Antibody Fv against a MazF-family toxin from the Patescibacteria group: design notes

The antibody Fv covers a patch on one face of its target, where an exposed strand and the loop before it lie next to the start of the chain and a lysine-bearing loop. The patch is rich in positive charge, with one glutamate on the strand and a few greasy side chains between. The target is annotated as a transcriptional modulator of MazE/toxin, MazF; MazF toxins are best known as RNA-cutting enzymes of bacterial toxin-antitoxin systems. Structures and outcomes here are all computed, and none has been checked by experiment.

Target sequence: MFYKIILIDFAFAESNNSKLRPALTLTKPSKQFGDLIVAAITSNILRKPQPGDVRIEKDDQDFVKTGLKTSSIIRLNKLVTIHVSRVKNELGVLPQKYHMNIHKGIKAVLSLS
Starting design, heavy chain (HC) and light chain (LC): VH: EVQLEQSGAELMKPGASVKISCKATGYSITDGIIEWIKQRPGHSLEWIGEINPLLDRTYYNEKVKGKVTFTADASSNTAYMQLSSLTSEDSAVYYCARNLLGFGYWGQGTTLTVSS VL: DIELTQSPATLSVTPGDSVSLSCRASQSIGEELHWYQQKSHESPRLLIKYADVLESGIPSRFSGSGSGTDFTLSINSVETEDFGVYFCQQSLAYPWTFGGGTKLDIK

Predicted starting complex, target first:
Amino acid sequence: MFYKIILIDFAFAESNNSKLRPALTLTKPSKQFGDLIVAAITSNILRKPQPGDVRIEKDDQDFVKTGLKTSSIIRLNKLVTIHVSRVKNELGVLPQKYHMNIHKGIKAVLSLS
Amino acid sequence: EVQLEQSGAELMKPGASVKISCKATGYSITDGIIEWIKQRPGHSLEWIGEINPLLDRTYYNEKVKGKVTFTADASSNTAYMQLSSLTSEDSAVYYCARNLLGFGYWGQGTTLTVSS
Amino acid sequence: DIELTQSPATLSVTPGDSVSLSCRASQSIGEELHWYQQKSHESPRLLIKYADVLESGIPSRFSGSGSGTDFTLSINSVETEDFGVYFCQQSLAYPWTFGGGTKLDIK
């Protein structure tokens, strides 16, 4: 899986809110259509925990590699398919130590064994 | 149409400094990373580093640490690379490129010649 | 640093031939491999991103394949405009690195 941290021009919840938002890439752009699956990232760390939340702390080793400004949550229950033209910036990469947490979170959200 | 236009060729003496510009048109330079690439005659492409103007973040190849400085000016939509303490090893073509999931747009290149 | 080794260094072909160019990574890079074409006196041009995704505006005779450490750029029925140098580049880890290039030459 690809684990890049990007800024996208897409509203995850509201159709009229198109400000730039951070997201985690879960796939590369598709060969035929140029779309990719991304997971929302929020800096609202006070939100009620949800299945598939993966927390990234600014005090973690390698946090700087993410390009994020502060502690954040990757929301694996908020997936969307976007066209690559919606990707406006690349902030960084997800450190390898979180990759298993992403895998486990996706399995939990999709009810896989 | 997205374009990157670089400043013209430079002829410099050893020990001098030079600043190469990369002006973007058709998009805001805050909407992507600007990569800087060196190509010496008869050699492959060498990544020098990058600037993310939105984040004011730079990464430099360790091989060029202390030689190169990147800046960007959003009001002129222009990125800059400054090379200092020039030597003949710095003689090359220098490219800027926009990186957004690939180096999709390249400047035309700036030839730097350093000779005594 | 992740080293990319391209082979062959030079490939001489006649227009109409089909060719394959190789890029090998010193460690697994998944599909984080991109291909560029550079014609004489021009800047590089992105052809293929993420091993096999054709960039918009690139002719369909170009294709890419591979994952992990071994990657291939294929050109079906080479045209005269295809001669030049081809570079691979990895985007898994800093520093970004390029292969040494394969020169596609007219026979």

Residues are numbered sequentially along each chain, not by an antibody scheme. In the starting model, HC lies along target Val87 to Leu91: Thr30 and Asn52 hydrogen-bond to the strand, while Leu100 and Leu101 cover Val87. LC faces target Phe2, Lys4 and the Lys28 to Lys31 loop, with Glu31, Glu32 and Asp52 pairing with lysines and Tyr50 lying across Phe2, Lys28 and Pro29. Each variant below is compared with the incumbent, the best design so far.

1. The first variant is LC Glu31Arg, in the first LC loop. Glu31 forms a salt bridge with target Lys28 and rests against Phe2. The variant is far inferior by the score, and the incumbent stays. The model no longer places the antibody with confidence, so there are no new contacts to read. The likely reason is charge: arginine puts a positive group where a negative one was paired with a lysine.

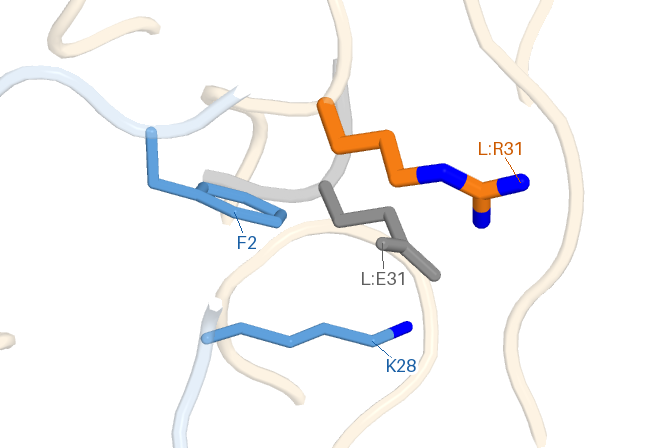
LC Glu31Arg beside target Phe2 and Lys28, with the old side chain in gray, the new one in orange and the target's residues in blue. Only one of the repeated predictions is pictured each time, with dashes for its possible hydrogen bonds; only those that persist from model to model count as bonds in the text.

2. Next is HC Asp31Ser, in the first HC loop. Asp31 sits near target Lys88 but makes only slight contact with it. Computed binding goes up, and Ser31 is carried forward in the new incumbent. The serine side chain now hydrogen-bonds to the backbone of Lys88. Some contacts fade elsewhere, among them HC Ile33 against Glu90 and an LC Ser91 backbone hydrogen bond to Lys4. A short, uncharged polar side chain probably suits this spot because it can reach the strand's backbone.

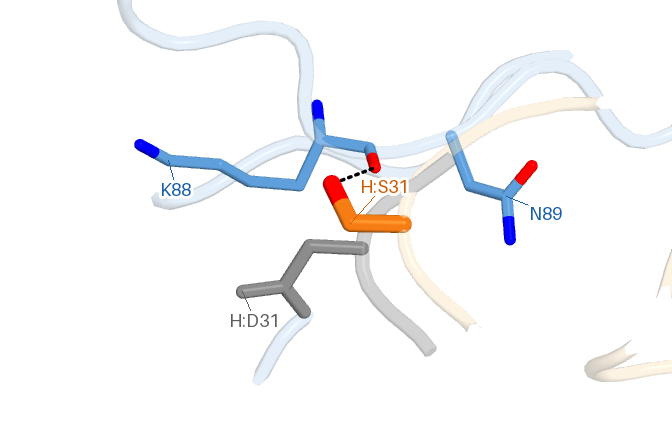
HC Asp31Ser near target Lys88 and Asn89.

3. LC Tyr50Arg changes the second LC loop. Tyr50 packs against target Phe2, Lys28 and Pro29, and its own backbone hydrogen-bonds to Lys28. The replacement is predicted to destabilize the complex severely, so it is dropped. No reliable placement remains to show what Arg50 does. Arginine gives up the aromatic ring and adds positive charge close to lysines, which probably explains the loss.

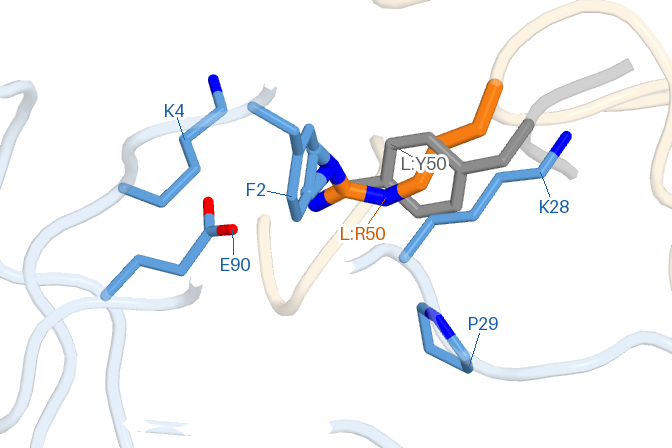
LC Tyr50Arg with target Phe2, Lys4, Lys28, Pro29 and Glu90.

4. This variant joins HC Gly32Glu + HC Tyr59Phe + LC Tyr50Arg. Gly32 hydrogen-bonds to target Asn89 through its backbone, Tyr59 has no steady contact with the target, and Tyr50 plays the part described above. The modelled interaction gets much weaker, and the incumbent is unchanged. Again the antibody has no trustworthy position. LC Tyr50Arg does comparable harm alone, so it may account for much of this result; the effects of the two HC replacements can't be separated.

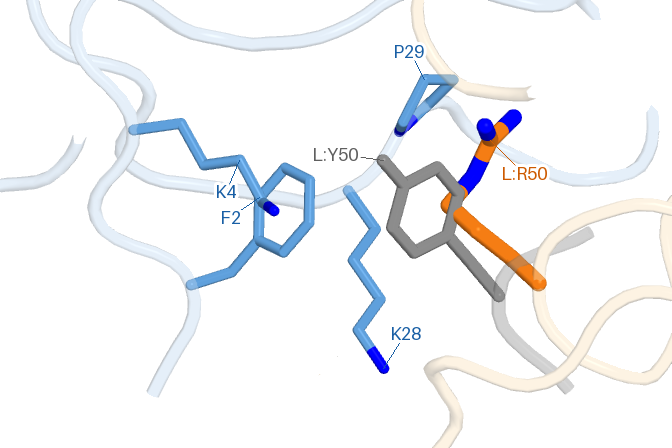
LC Tyr50Arg, from the triple variant, with target Phe2, Lys4, Lys28 and Pro29.

5. LC Asp52Leu also falls in the second LC loop. Asp52 forms a salt bridge with target Lys28 and lies against Lys31. By the score the variant is far inferior, and Asp52 stays. The model offers no dependable new contacts. Leucine is similar in size but carries no charge, so the lost pairing with lysine is the likely cause.

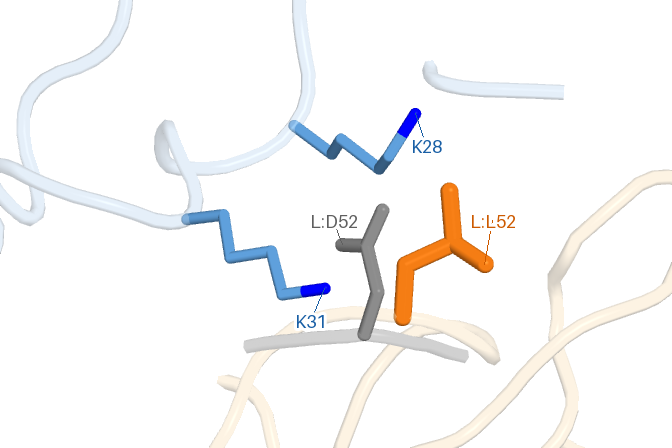
LC Asp52Leu beside target Lys28 and Lys31.

6. HC Ser31Phe + HC Asn52Glu + LC Ala93Ser are tried together. Ser31 and Asn52 use their side chains to hydrogen-bond to the target backbone, at Lys88 and Glu90 respectively; Ala93 has no steady contact. The combination is expected to hurt badly, and none of it is kept. The model can't settle on a binding position. Phenylalanine is bulky and can't hydrogen-bond through its side chain, while glutamate brings negative charge near target Glu90. Either could contribute, but the variant doesn't say which matters.

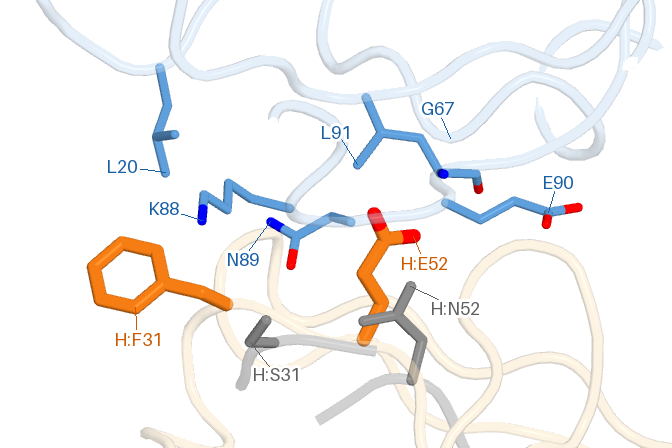
HC Ser31Phe and Asn52Glu among target Leu20, Gly67, Lys88, Asn89, Glu90 and Leu91.

7. HC Asn52His is a single replacement in the second HC loop, where Asn52 hydrogen-bonds to the backbone of target Glu90. The variant is superior by the score, and His52 joins Ser31 in the incumbent. Histidine keeps the bond to the Glu90 backbone and adds a hydrogen bond to Asn89. The larger polar ring probably helps by reaching both residues.

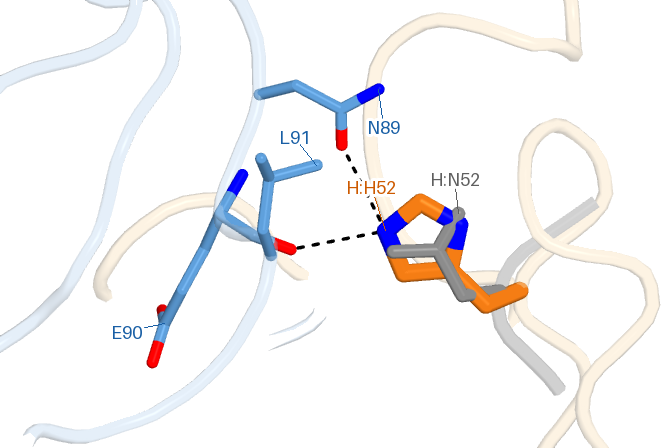
HC Asn52His with target Asn89, Glu90 and Leu91.

8. HC Leu100Ile swaps one greasy side chain for another of the same size but different shape. Leu100, in the third HC loop, packs on target Val87, Lys88 and Asn89. The modelled interaction gets much weaker, and Leu100 is retained. Yet Ile100 touches the same three residues, and HC Leu101 even gains a backbone hydrogen bond to Glu90. The contacts don't account for so large a drop.

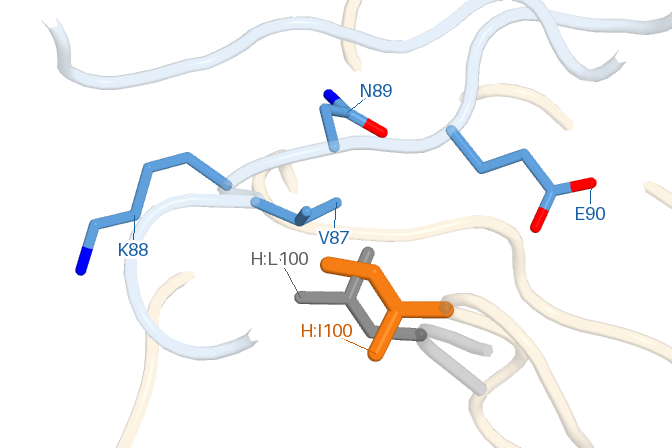
HC Leu100Ile with target Val87, Lys88, Asn89 and Glu90.

9. HC Ser31Thr adds one methyl group to the serine that hydrogen-bonds to the backbone of target Lys88. Computed binding goes down sharply, and the serine stays. Thr31 only grazes Lys88 and Asn89, and the hydrogen bond is gone. Threonine has a hydroxyl too, so the extra bulk is the probable problem.

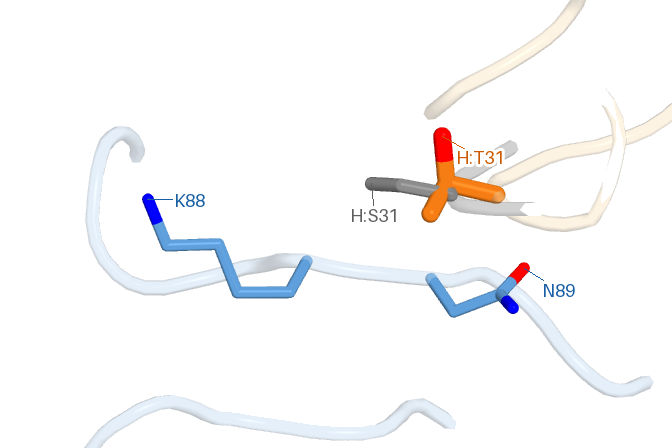
HC Ser31Thr near target Lys88 and Asn89.

10. HC Thr30Asn replaces the neighboring residue, whose backbone hydrogen-bonds to target Asn89. The variant is expected to hurt, though less drastically than most of the losing replacements so far, and Thr30 remains. Asn30 keeps the same backbone bond, and HC His52 and Leu100 each gain a packing contact. Nothing in the contacts explains the decline.

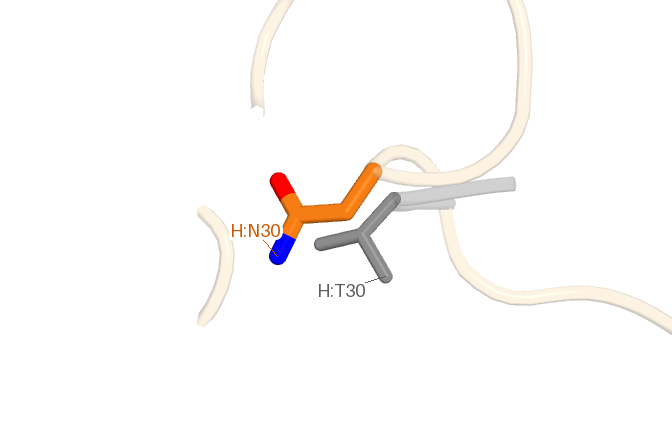
HC Thr30Asn, with no target residue close enough to be drawn.

11. Here HC Arg98Gln + HC Leu100His + LC Tyr50Ile are combined. Arg98 has only marginal contact with target Lys88, Leu100 packs on Val87, Lys88 and Asn89, and Tyr50 now covers Phe2 and Lys4 while its backbone bonds to Lys28. The trio is predicted to destabilize the complex strongly, and the incumbent holds. Gln98 and His100 gain hydrogen bonds to the backbones of Lys88 and Val87, but the whole antibody shifts, and the bonds from HC Thr30, Ser31 and Gly32 disappear. The new polar contacts evidently don't make up for that in the model, though no single replacement can be blamed.

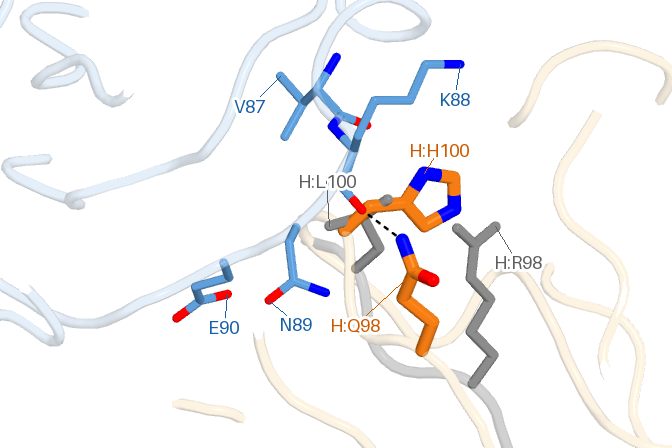
HC Arg98Gln and Leu100His with target Val87, Lys88, Asn89 and Glu90.

12. HC Leu101Met + LC Tyr50Ser + LC Asp52Asn touch both chains. Leu101 packs on target Val87, Tyr50 acts as just described, and Asp52 forms salt bridges with Lys28 and Lys31. The variant is far inferior by the score, and nothing is carried forward. Met101 adds contact with Pro29 and a backbone hydrogen bond to Glu90. Ser50, however, no longer reaches Phe2 or Lys4, and Asn52 has only a hydrogen bond to Lys28. The LC losses of ring and charge are the likelier cause, but they can't be told apart.

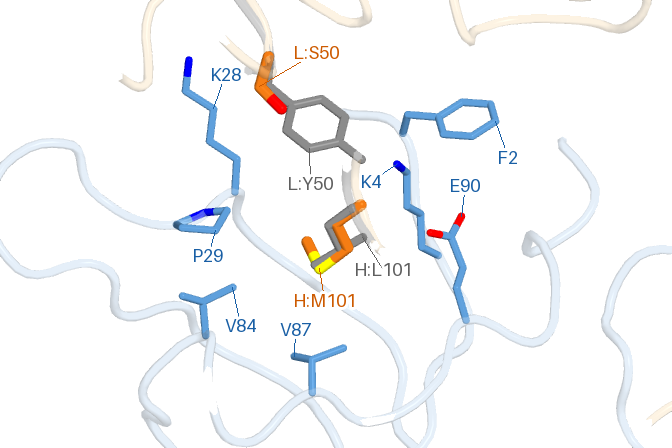
HC Leu101Met and LC Tyr50Ser with target Phe2, Lys4, Lys28, Pro29, Val84, Val87 and Glu90.

13. LC Tyr50Asn tests the same tyrosine alone, with its packing on target Phe2 and Lys4 and its backbone bond to Lys28. Computed binding goes down by a wide margin, and Tyr50 stays. Asn50 keeps the backbone bond and touches Lys28 but leaves Phe2 and Lys4 uncovered, despite small packing gains on HC. A short polar side chain probably can't replace the broad ring.

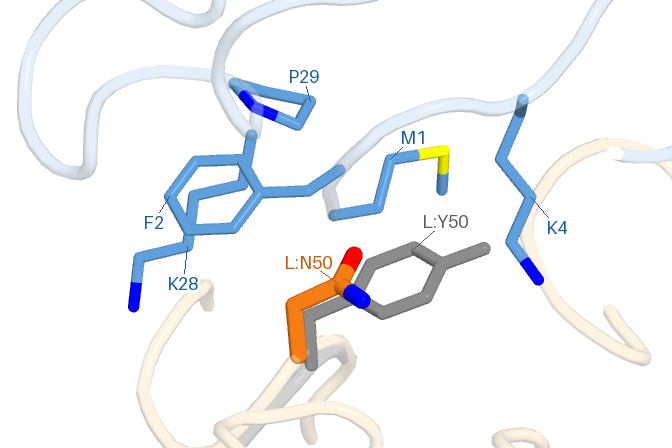
LC Tyr50Asn with target Met1, Phe2, Lys4, Lys28 and Pro29.

14. HC Thr30Ser + HC Leu100Val + LC Tyr50Trp are all fairly conservative. Thr30 bonds to target Asn89 through its backbone, Leu100 packs on Val87, Lys88 and Asn89, and Tyr50 covers Phe2 and Lys4. The modelled interaction gets much weaker, and the incumbent stands. The model gives no position firm enough to interpret, so neither the cause nor the share of each replacement can be assigned.

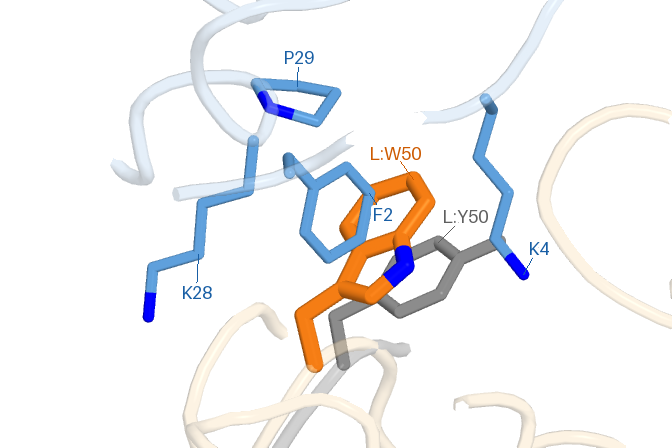
LC Tyr50Trp with target Phe2, Lys4, Lys28 and Pro29.

15. HC Ile33Arg + HC Asp56Gly + LC Ile29Val are made together. Ile33 makes only faint contact with target Glu90, and the other two have no steady contact with the target. The variant is predicted to stabilize the complex, and all three replacements enter the incumbent. Arg33 forms a salt bridge with Glu90, while Gly56 and Val29 still touch nothing steadily. Opposite charges make Arg33 the likeliest contributor, but the three are never separated.

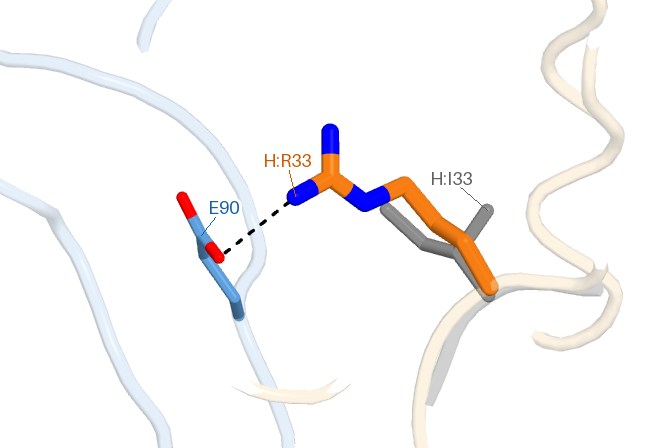
HC Ile33Arg beside target Glu90.

The overall best is this last variant. It carries HC Asp31Ser, Ile33Arg, Asn52His and Asp56Gly with LC Ile29Val, and by the score it is far superior to the starting design. Its interface is modelled with confidence.

Final design: VH: EVQLEQSGAELMKPGASVKISCKATGYSITSGRIEWIKQRPGHSLEWIGEIHPLLGRTYYNEKVKGKVTFTADASSNTAYMQLSSLTSEDSAVYYCARNLLGFGYWGQGTTLTVSS VL: DIELTQSPATLSVTPGDSVSLSCRASQSVGEELHWYQQKSHESPRLLIKYADVLESGIPSRFSGSGSGTDFTLSINSVETEDFGVYFCQQSLAYPWTFGGGTKLDIK

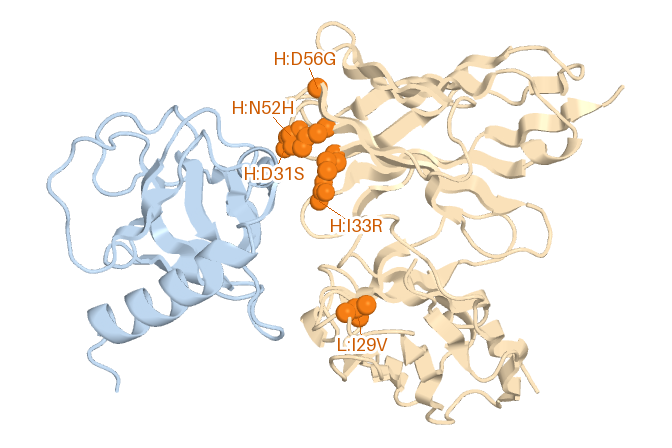
The whole final complex, with the target in pale blue, the binder in pale orange and the side chains that differ from the start as orange spheres.

What this target wants from a binder

The predictions favor acidic LC side chains facing the target's lysines. Glu31 and Asp52 each suffer badly when replaced alone, by arginine and leucine respectively; Glu32, paired with Lys4, is untested. LC position 50 favors tyrosine. Arginine and asparagine fail there alone, while isoleucine, serine and tryptophan fail only in combinations, so the verdict on those three is less certain.

On HC, position 31 favors a small serine that can bond to the backbone of Lys88: aspartate and threonine both score lower, and phenylalanine appears only in a losing combination. Position 52 favors histidine over asparagine, for bonds to Asn89 and the Glu90 backbone. Position 33 appears to suit a positive side chain facing Glu90, though that gain is shared with two other replacements. Leucine at 100 and threonine at 30 are best left alone, even though the contacts don't show why.

What to avoid, then, is positive charge beside the lysines, loss of the LC acids or the tyrosine ring, and added bulk at HC position 31.